Minibinder variants against a DUF1236 protein

The target is a DUF1236 domain-containing protein from Phyllobacteriaceae, and the sequence used may represent a single domain of it. Its site spans helices, strands and loops, forming a hydrophobic patch bordered by charged residues.

Target sequence: MRLGEEQRTEVRNIFREVHVEPERDINFSVDVGAHVPREVHLHRLPARIVEIVPDYRDDQYFVLPDGRIVIVDAGSLEVVAIIG

Starting minibinder, 82 residues: DEYAELARRFKSAEEVKRYVVRRYGVSEEEVEEIQGEYVVAAEIMGQPGAESPEAAFRALPVRFIRFVIRRARERLRARAAQ

Here is the predicted structure of the unmutated complex.
């Protein structure tokens, strides 16, 4: 049993329930460490996510057209994680 | 910024640990705990490099350094308030 595996599954389940519109015109490469242009609409993390991982409370996210969730460091505008 | 400069200086999570111990006066064990906290949160959120502090540092060095320093400062402030 790996540490964090249950919470990781719960995080994925929570994001399946969000109804945020995907960004439609992604014209940059979405990889961890990439800069996210200011034009991308970022959303605050669901409260349930912040309850599981309080350290991410200041990060934001957007949804790719394929349904993947992109977590963004709101201060640096860097991609830190891609879920899904 | 200051964390980007530190990221250029350091070659490993071990160097980050030694710097934080020396600069802020926290113990090696405290820094190891902080680096472990980063790794656990990274695993939950699907960040790359969640295998170890070293892998986490390589994946996102500026973010890793910022986290460790901020947590070390928080621990110092908590001690000063007692």
């Amino acid at each position: 049993m790996r540490l964090g595996e249950e919470q990781r599954t719960e995080v994925r389940n929570i994001f399946r329930e969000v109804h945020v519109e995907p960004e439609r015109d992604i014209n940059f490469s979405v990889d961890v460490g990439a800069h996210v242009p200011r034009e991308v609409h970022l959303h605050r993390l669901p409260a349930r996510i912040v309850e599981i991982v309080p350290d991410y409370r200041d990060d934001q996210y957007f949804v790719l057209p394929d349904g993947r969730i992109v977590i963004v460091d709101a201060g640096s505008l860097e991609v830190v994680a891609i879920i899904g | 910024d200051e964390y980007a400069e530190l990221a250029r200086r350091f070659k490993s999570a071990e160097e980050v640990k030694r710097y934080v111990v020396r600069r802020y006066g926290v113990s090696e064990e405290e820094v190891e705990e902080i680096q472990g906290e980063y790794v656990v949160a990274a695993e939950i959120m699907g960040q790359p490099g969640a295998e170890s502090p070293e892998a986490a540092f390589r994946a996102l060095p500026v973010r890793f350094i910022r986290f460790v320093i901020r947590r070390a400062r928080e621990r110092l402030r908590a001690r000063a308030a007692q």

At the start, Ile44 and Met45 on binder helix 3 cover the patch, which includes target Val11, Ile49, Val53, Tyr56 and Ile71. Binder loops lie against target Val32 and Val80, while arginines on helix 5 pair with target aspartates. All structures and effects on binding described here are computed by a model, with none measured at the bench. Each variant is made from, and compared with, the best design so far, called the template.

1. Binder Gln47 to Arg changes a loop residue that hydrogen bonds to target Tyr56 and rests against it and Val80. The variant ranks worse and is set aside. Arg47 instead bonds to the backbone of target Val80 and touches Ala81, so the longer side chain may fit poorly beside Tyr56.

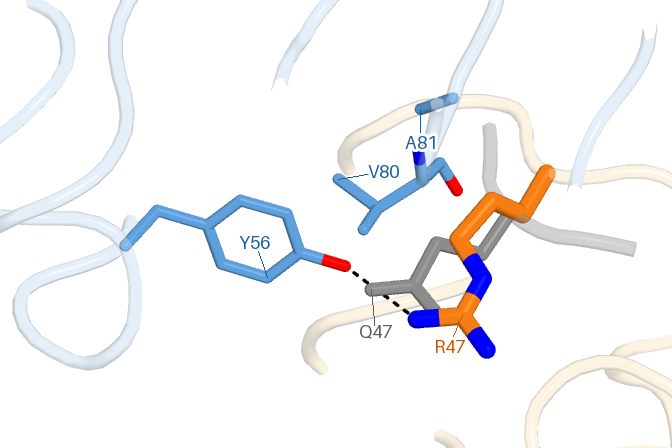
Binder Gln47 to Arg, with the old side chain in gray, the new one in orange, and target Tyr56, Val80 and Ala81 in blue. Dashes in these pictures mark polar contacts in a single prediction; a bond that most other predictions lack is treated as absent in the text.

2. Binder Gln47 to Gly removes the same side chain from its place against target Tyr56 and Val80. Predicted binding is essentially unchanged, and the template stays. Gly47 only grazes target Val80 and Ala81, which suggests that the glutamine's hydrogen bond contributes little on balance.

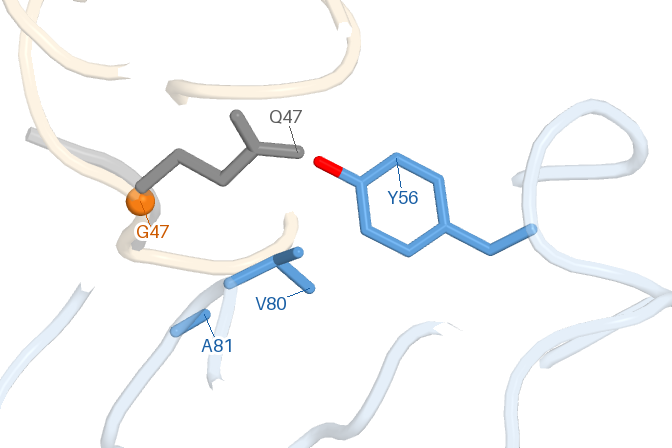
Binder Gln47 to Gly, with target Tyr56, Val80 and Ala81.

3. Binder Ala42 to Ile is paired with Arg63 to Leu. Ala42, on helix 3, brushes target Tyr56; Arg63, on helix 5, forms salt bridges with target Asp59 and Asp73 and lies against Val80. The result is a large predicted loss, and neither mutation is kept. The model cannot place the binder reliably. Leucine's inability to pair with aspartates is a plausible cause, though either mutation could contribute.

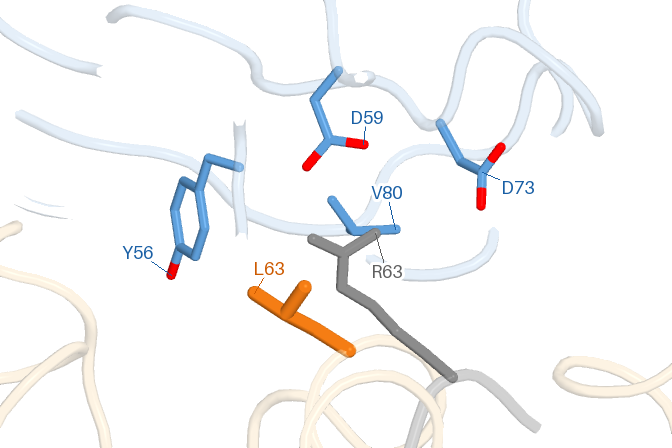
Binder Arg63 to Leu, with target Tyr56, Asp59, Asp73 and Val80.

4. Binder Arg63 to Met, alone, puts a long neutral side chain in place of the partner of target Asp59 and Asp73. This is predicted to impair binding, so arginine stays. Met63 contacts target Tyr56 and Val80, while binder Arg66 picks up a salt bridge to Asp59. These contacts appear to compensate only partly for the missing charge.

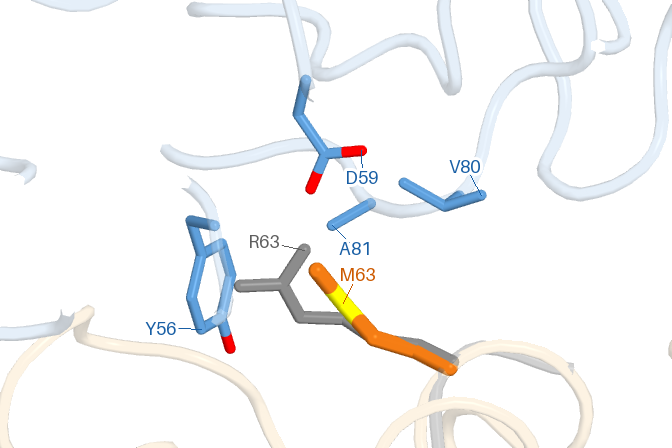
Binder Arg63 to Met near target Tyr56, Asp59, Val80 and Ala81, with the old binder laid onto the new pose.

5. Binder Arg63 to Ala cuts the side chain that reaches target Asp59, Asp73 and Val80 down to a methyl group. The variant ranks far worse and is dropped. No dependable binding pose emerges. Alanine offers neither arginine's charge nor methionine's reach, so both properties probably matter here.

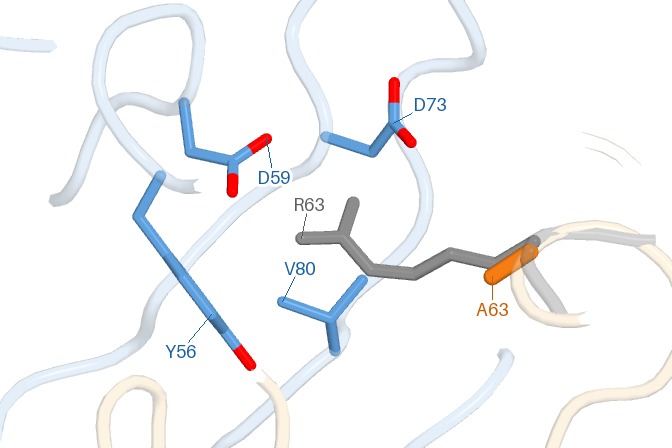
Binder Arg63 to Ala near target Tyr56, Asp59, Asp73 and Val80, with the variant laid onto the earlier design's pose.

6. Binder Ala42 to Gly comes with Leu60 to Glu. Ala42 lightly contacts target Tyr56, and the loop residue Leu60 sits against target Val32 and Val80. The pair is computed to be strongly unfavorable and is discarded. Gly42 still skims Tyr56, while Glu60 lies close to target Glu78. Repulsion between the acids, lost hydrophobic contact and a helix loosened by glycine are all possible causes.

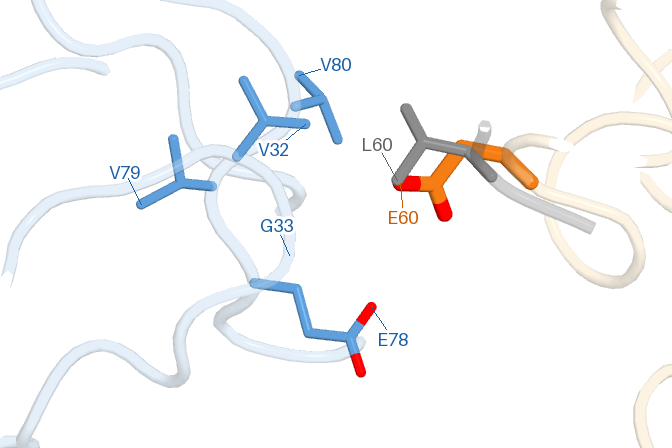
Binder Leu60 to Glu, with target Val32, Glu78, Val79 and Val80.

7. Binder Ala42 to Lys places a long, charged side chain where alanine just reaches target Tyr56. By the model, this variant is much less likely to bind, and Ala42 stays. Lys42 has the same marginal contact. Elsewhere, binder Met45 loses target Val11, and binder Gln47 gains target Ala81. Helix 3 may sit less snugly, but these small changes do not explain so large a loss.

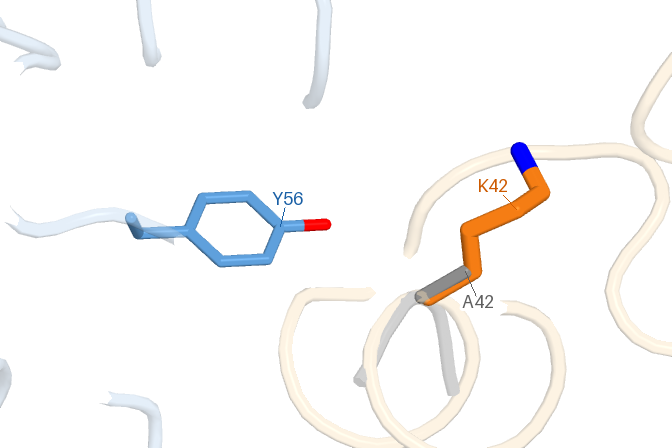
Binder Ala42 to Lys, with target Tyr56.

8. Binder Ile44 to Met is combined with Arg63 to Lys. Ile44 nestles against target Gly4, Gln7 and Val53, and Arg63 bridges target Asp59 and Asp73. The combination is predicted to impair binding severely, leaving the template as it is. The pose is too uncertain to read contacts from. Lysine keeps the charge but lacks arginine's broad hydrogen-bonding group, and methionine is more flexible than isoleucine; either difference could matter.

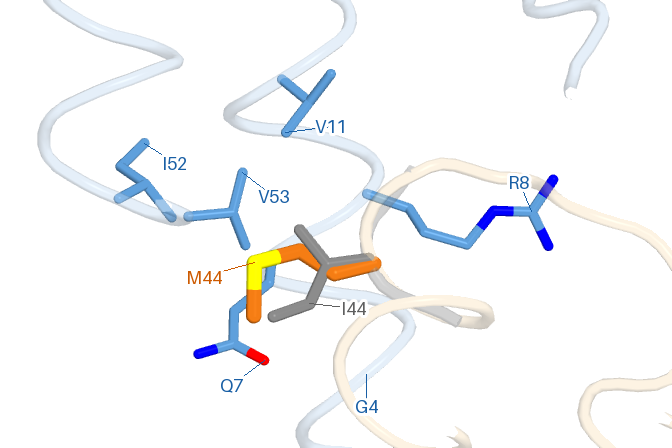
Binder Ile44 to Met, with target Gly4, Gln7, Arg8, Val11, Ile52 and Val53.

9. Binder Met45 to Trp enlarges the residue lodged among target Val11, Ile49, Val53, Tyr56 and Ile71. A large predicted loss follows, and methionine is retained. Trp45 trades Val53 for target Leu45 and hydrogen bonds to Asp59. Binder Val40 gains target Leu3 and binder Arg63 gains Tyr56, but binder Glu74 comes near the like-charged target Asp55. The rigid ring may force a less favorable fit despite the added contacts.

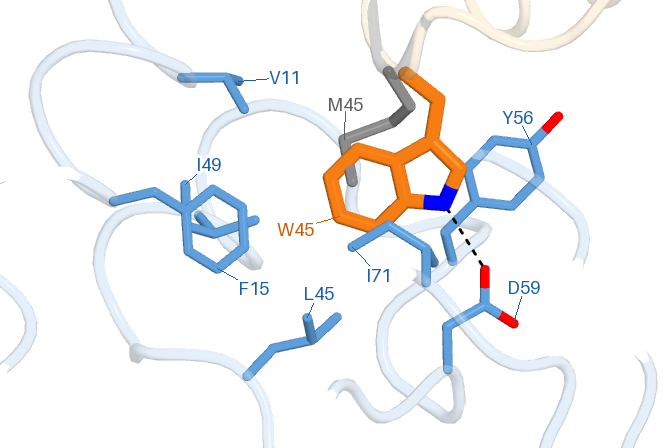
Binder Met45 to Trp, with target Val11, Leu45, Ile49, Tyr56, Asp59 and Ile71.

10. Binder Ala41 to Leu accompanies Arg63 to His. Ala41, on helix 3, lies against target Tyr56, while Arg63 pairs with target Asp59 and Asp73. This variant ranks far worse and is not kept. The model settles on no trustworthy pose. Histidine is shorter than arginine and mostly neutral, and leucine may crowd Tyr56, but their effects cannot be separated.

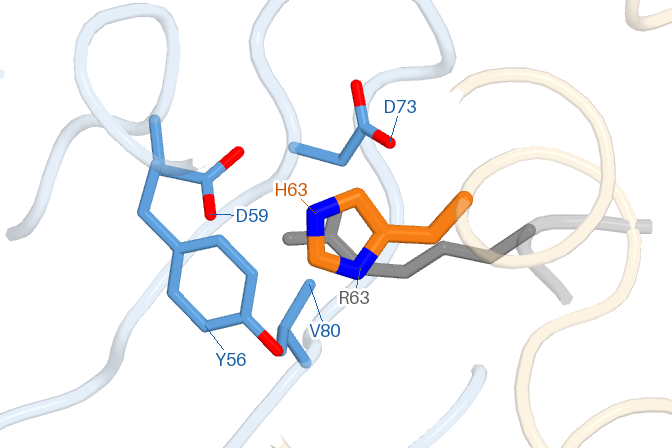
Binder Arg63 to His, with target Tyr56, Asp59, Asp73 and Val80.

11. Binder Glu43 to Gly is paired with Ala55 to Leu. Glu43, on helix 3, forms a salt bridge with target Arg2; Ala55, on helix 4, has no consistent target contact. Together they are predicted to improve binding, and the variant becomes the template. Gly43 only brushes target Arg8, and Leu55 makes no lasting contact. The salt bridge appears dispensable, but the contacts do not explain the gain, and neither mutation can be credited alone.

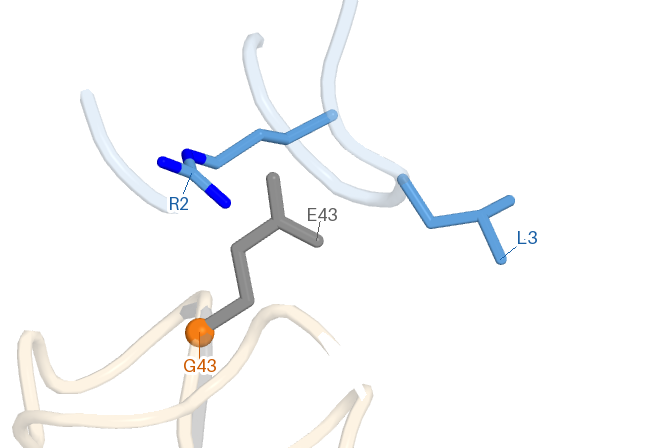
Binder Glu43 to Gly, with target Arg2 and Leu3.

12. Binder Gln47 to Met replaces an amide that, in this template, hydrogen bonds to target Tyr56 and touches Val80. The mutation is computed to be unfavorable, so Gln47 stays. Met47 lies against target Tyr56, Val80 and Ala81 without the hydrogen bond. Since glycine is tolerated, an awkward fit of the long side chain is a likelier reason than the missing bond alone.

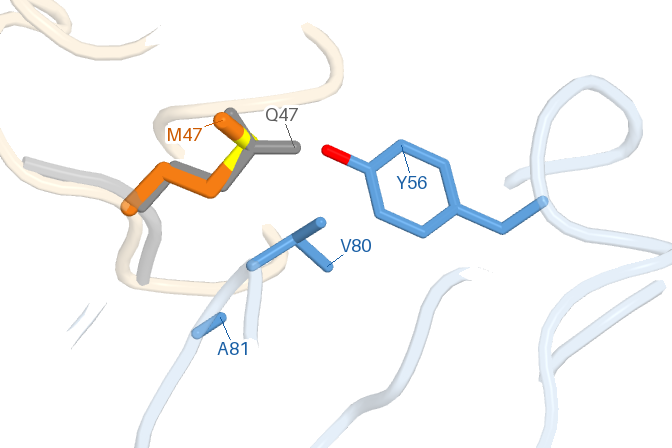
Binder Gln47 to Met, with target Tyr56, Val80 and Ala81.

13. Binder Ala50 to Asp adds a negative charge at a loop position that grazes target Arg2. The model finds the variant far less likely to bind, and it is dropped. The pose shifts, and Asp50 forms no stable contact with Arg2 or any other target residue. Aspartate may alter the loop's shape, and a nearby opposite charge does not guarantee a salt bridge.

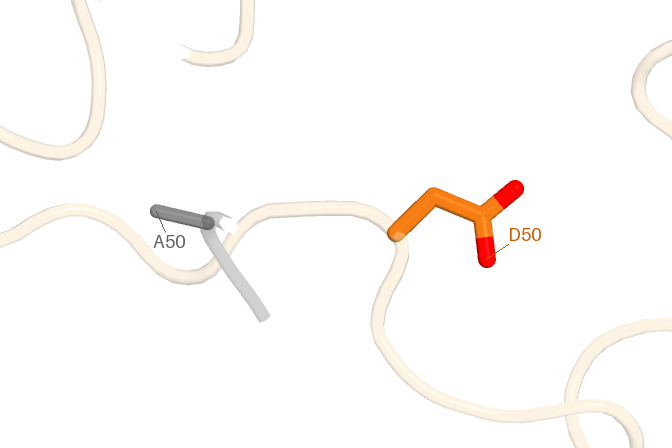
Binder Ala50 to Asp, with the old binder laid onto the new pose and no target residue close enough to draw.

14. Binder Gly43 to Tyr introduces an aromatic ring where glycine scarcely reaches target Arg8. The result is a predicted gain, and Tyr43 enters the template. It lies along target Arg2, Gly4, Glu5 and Arg8, with a hydrogen bond to Glu5 and a backbone hydrogen bond to Arg8. Binder Ile44 adds a backbone hydrogen bond to target Arg12, while binder Gln47 loses target Val80. Tyrosine probably suits this polar edge by combining a broad packing surface with hydrogen bonding.

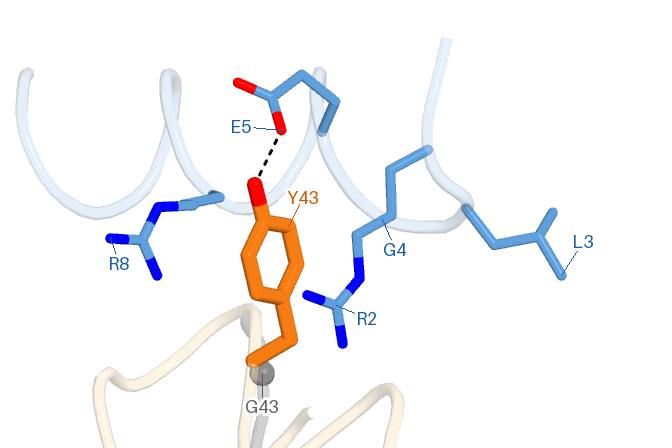
Binder Gly43 to Tyr, with target Arg2, Leu3, Gly4, Glu5 and Arg8.

15. Binder Ala50 to Leu enlarges a residue that now makes a backbone hydrogen bond to target Arg2. The variant ranks worse, so alanine remains. Leu50 has no persistent target contact, and binder Ile44 loses its bond to target Arg12. Binder Gln47 exchanges packing against target Tyr56 for contact with Ala81 and a bond to the Val80 backbone. As with aspartate, a larger residue seems to unsettle this loop.

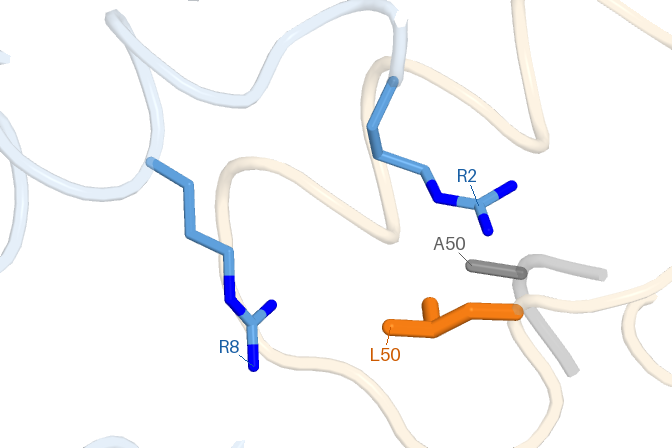
Binder Ala50 to Leu, with target Arg2 and Arg8.

16. Binder Val40 to Asn puts a polar group on helix 3 where valine rests against target Leu3. The change is computed to be about neutral, and the template keeps valine. Asn40 only skims target Leu3 and Gly4, while binder Gln47 regains target Val80. The Leu3 contact may be minor, or the changes may offset each other.

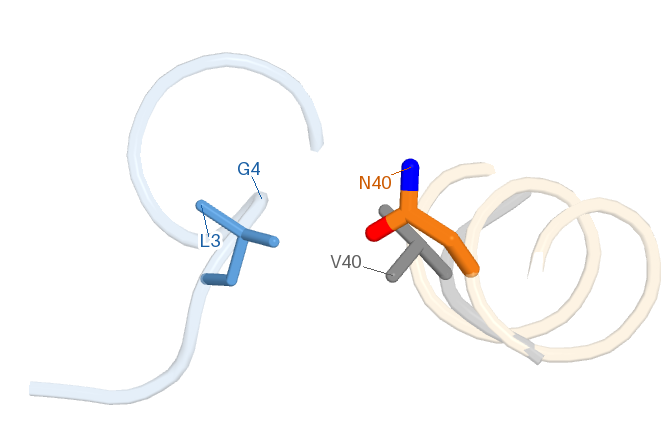
Binder Val40 to Asn, with target Leu3 and Gly4.

17. Binder Leu60 to Gln substitutes a neutral amide for the side chain touching target Val32 and Val80. The variant ranks better and becomes the template. Gln60 hydrogen bonds to the Val80 backbone, binder Ile44 gains target Val11, and binder Gln47 again meets Val80. The amide probably satisfies an exposed backbone group on this strand without the repulsion that glutamate would face from target Glu78.

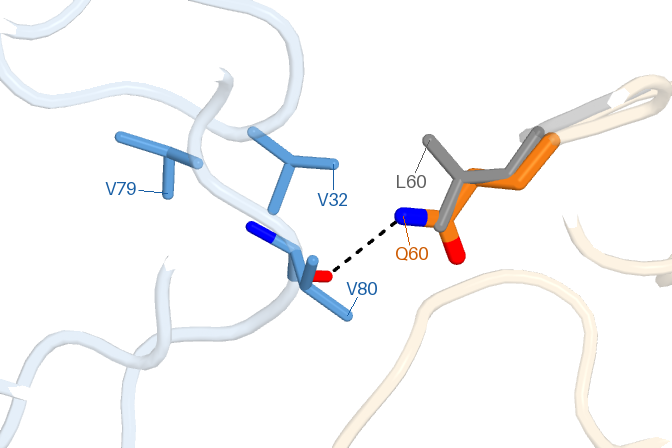
Binder Leu60 to Gln, with target Val32, Val79 and Val80.

The best design overall is variant 17, which differs from the start by Glu43 to Tyr, Ala55 to Leu and Leu60 to Gln. It ranks far better than the starting design, and its interface is predicted with confidence.

Final sequence: DEYAELARRFKSAEEVKRYVVRRYGVSEEEVEEIQGEYVVAAYIMGQPGAESPELAFRAQPVRFIRFVIRRARERLRARAAQ

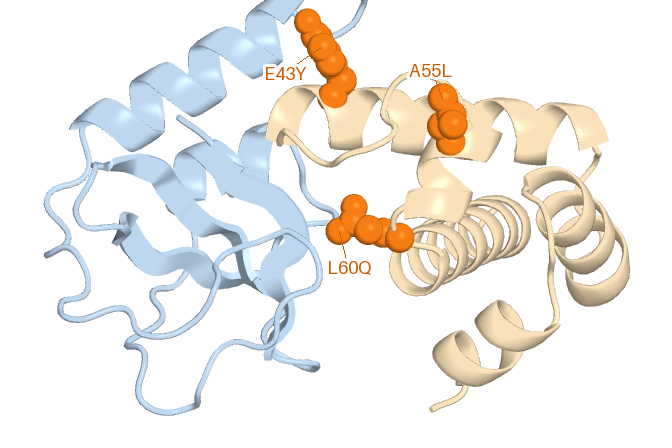
The whole final complex, with the target in pale blue, the binder in pale orange and side chains that differ from the start as orange spheres.

For this target, the predictions favor a hydrophobic center with matched polar contacts around it. On binder helix 3, Met45 fills the hydrophobic patch, where tryptophan fares much worse. Ile44 and Ala41 flank it, although their replacements are tested only in pairs. On helix 5, the clearest preference is for Arg63 facing target Asp59 and Asp73. Binder Arg66 also meets Asp73, and binder Phe67 and Arg71 meet target Asp55, but these positions are untested.

At the edges, the model favors binder Tyr43 for packing and hydrogen bonding near target Glu5 and Arg8, and a neutral amide at binder position 60 for the target Val80 backbone. Binder position 40 tolerates asparagine and position 47 tolerates glycine, while the separate contribution of Leu55 is unknown. The predictions argue against replacing binder Arg63, enlarging Met45 or Ala50, placing lysine at position 42, or using arginine or methionine at position 47. Less certainly, they also disfavor an acidic side chain beside target Glu78.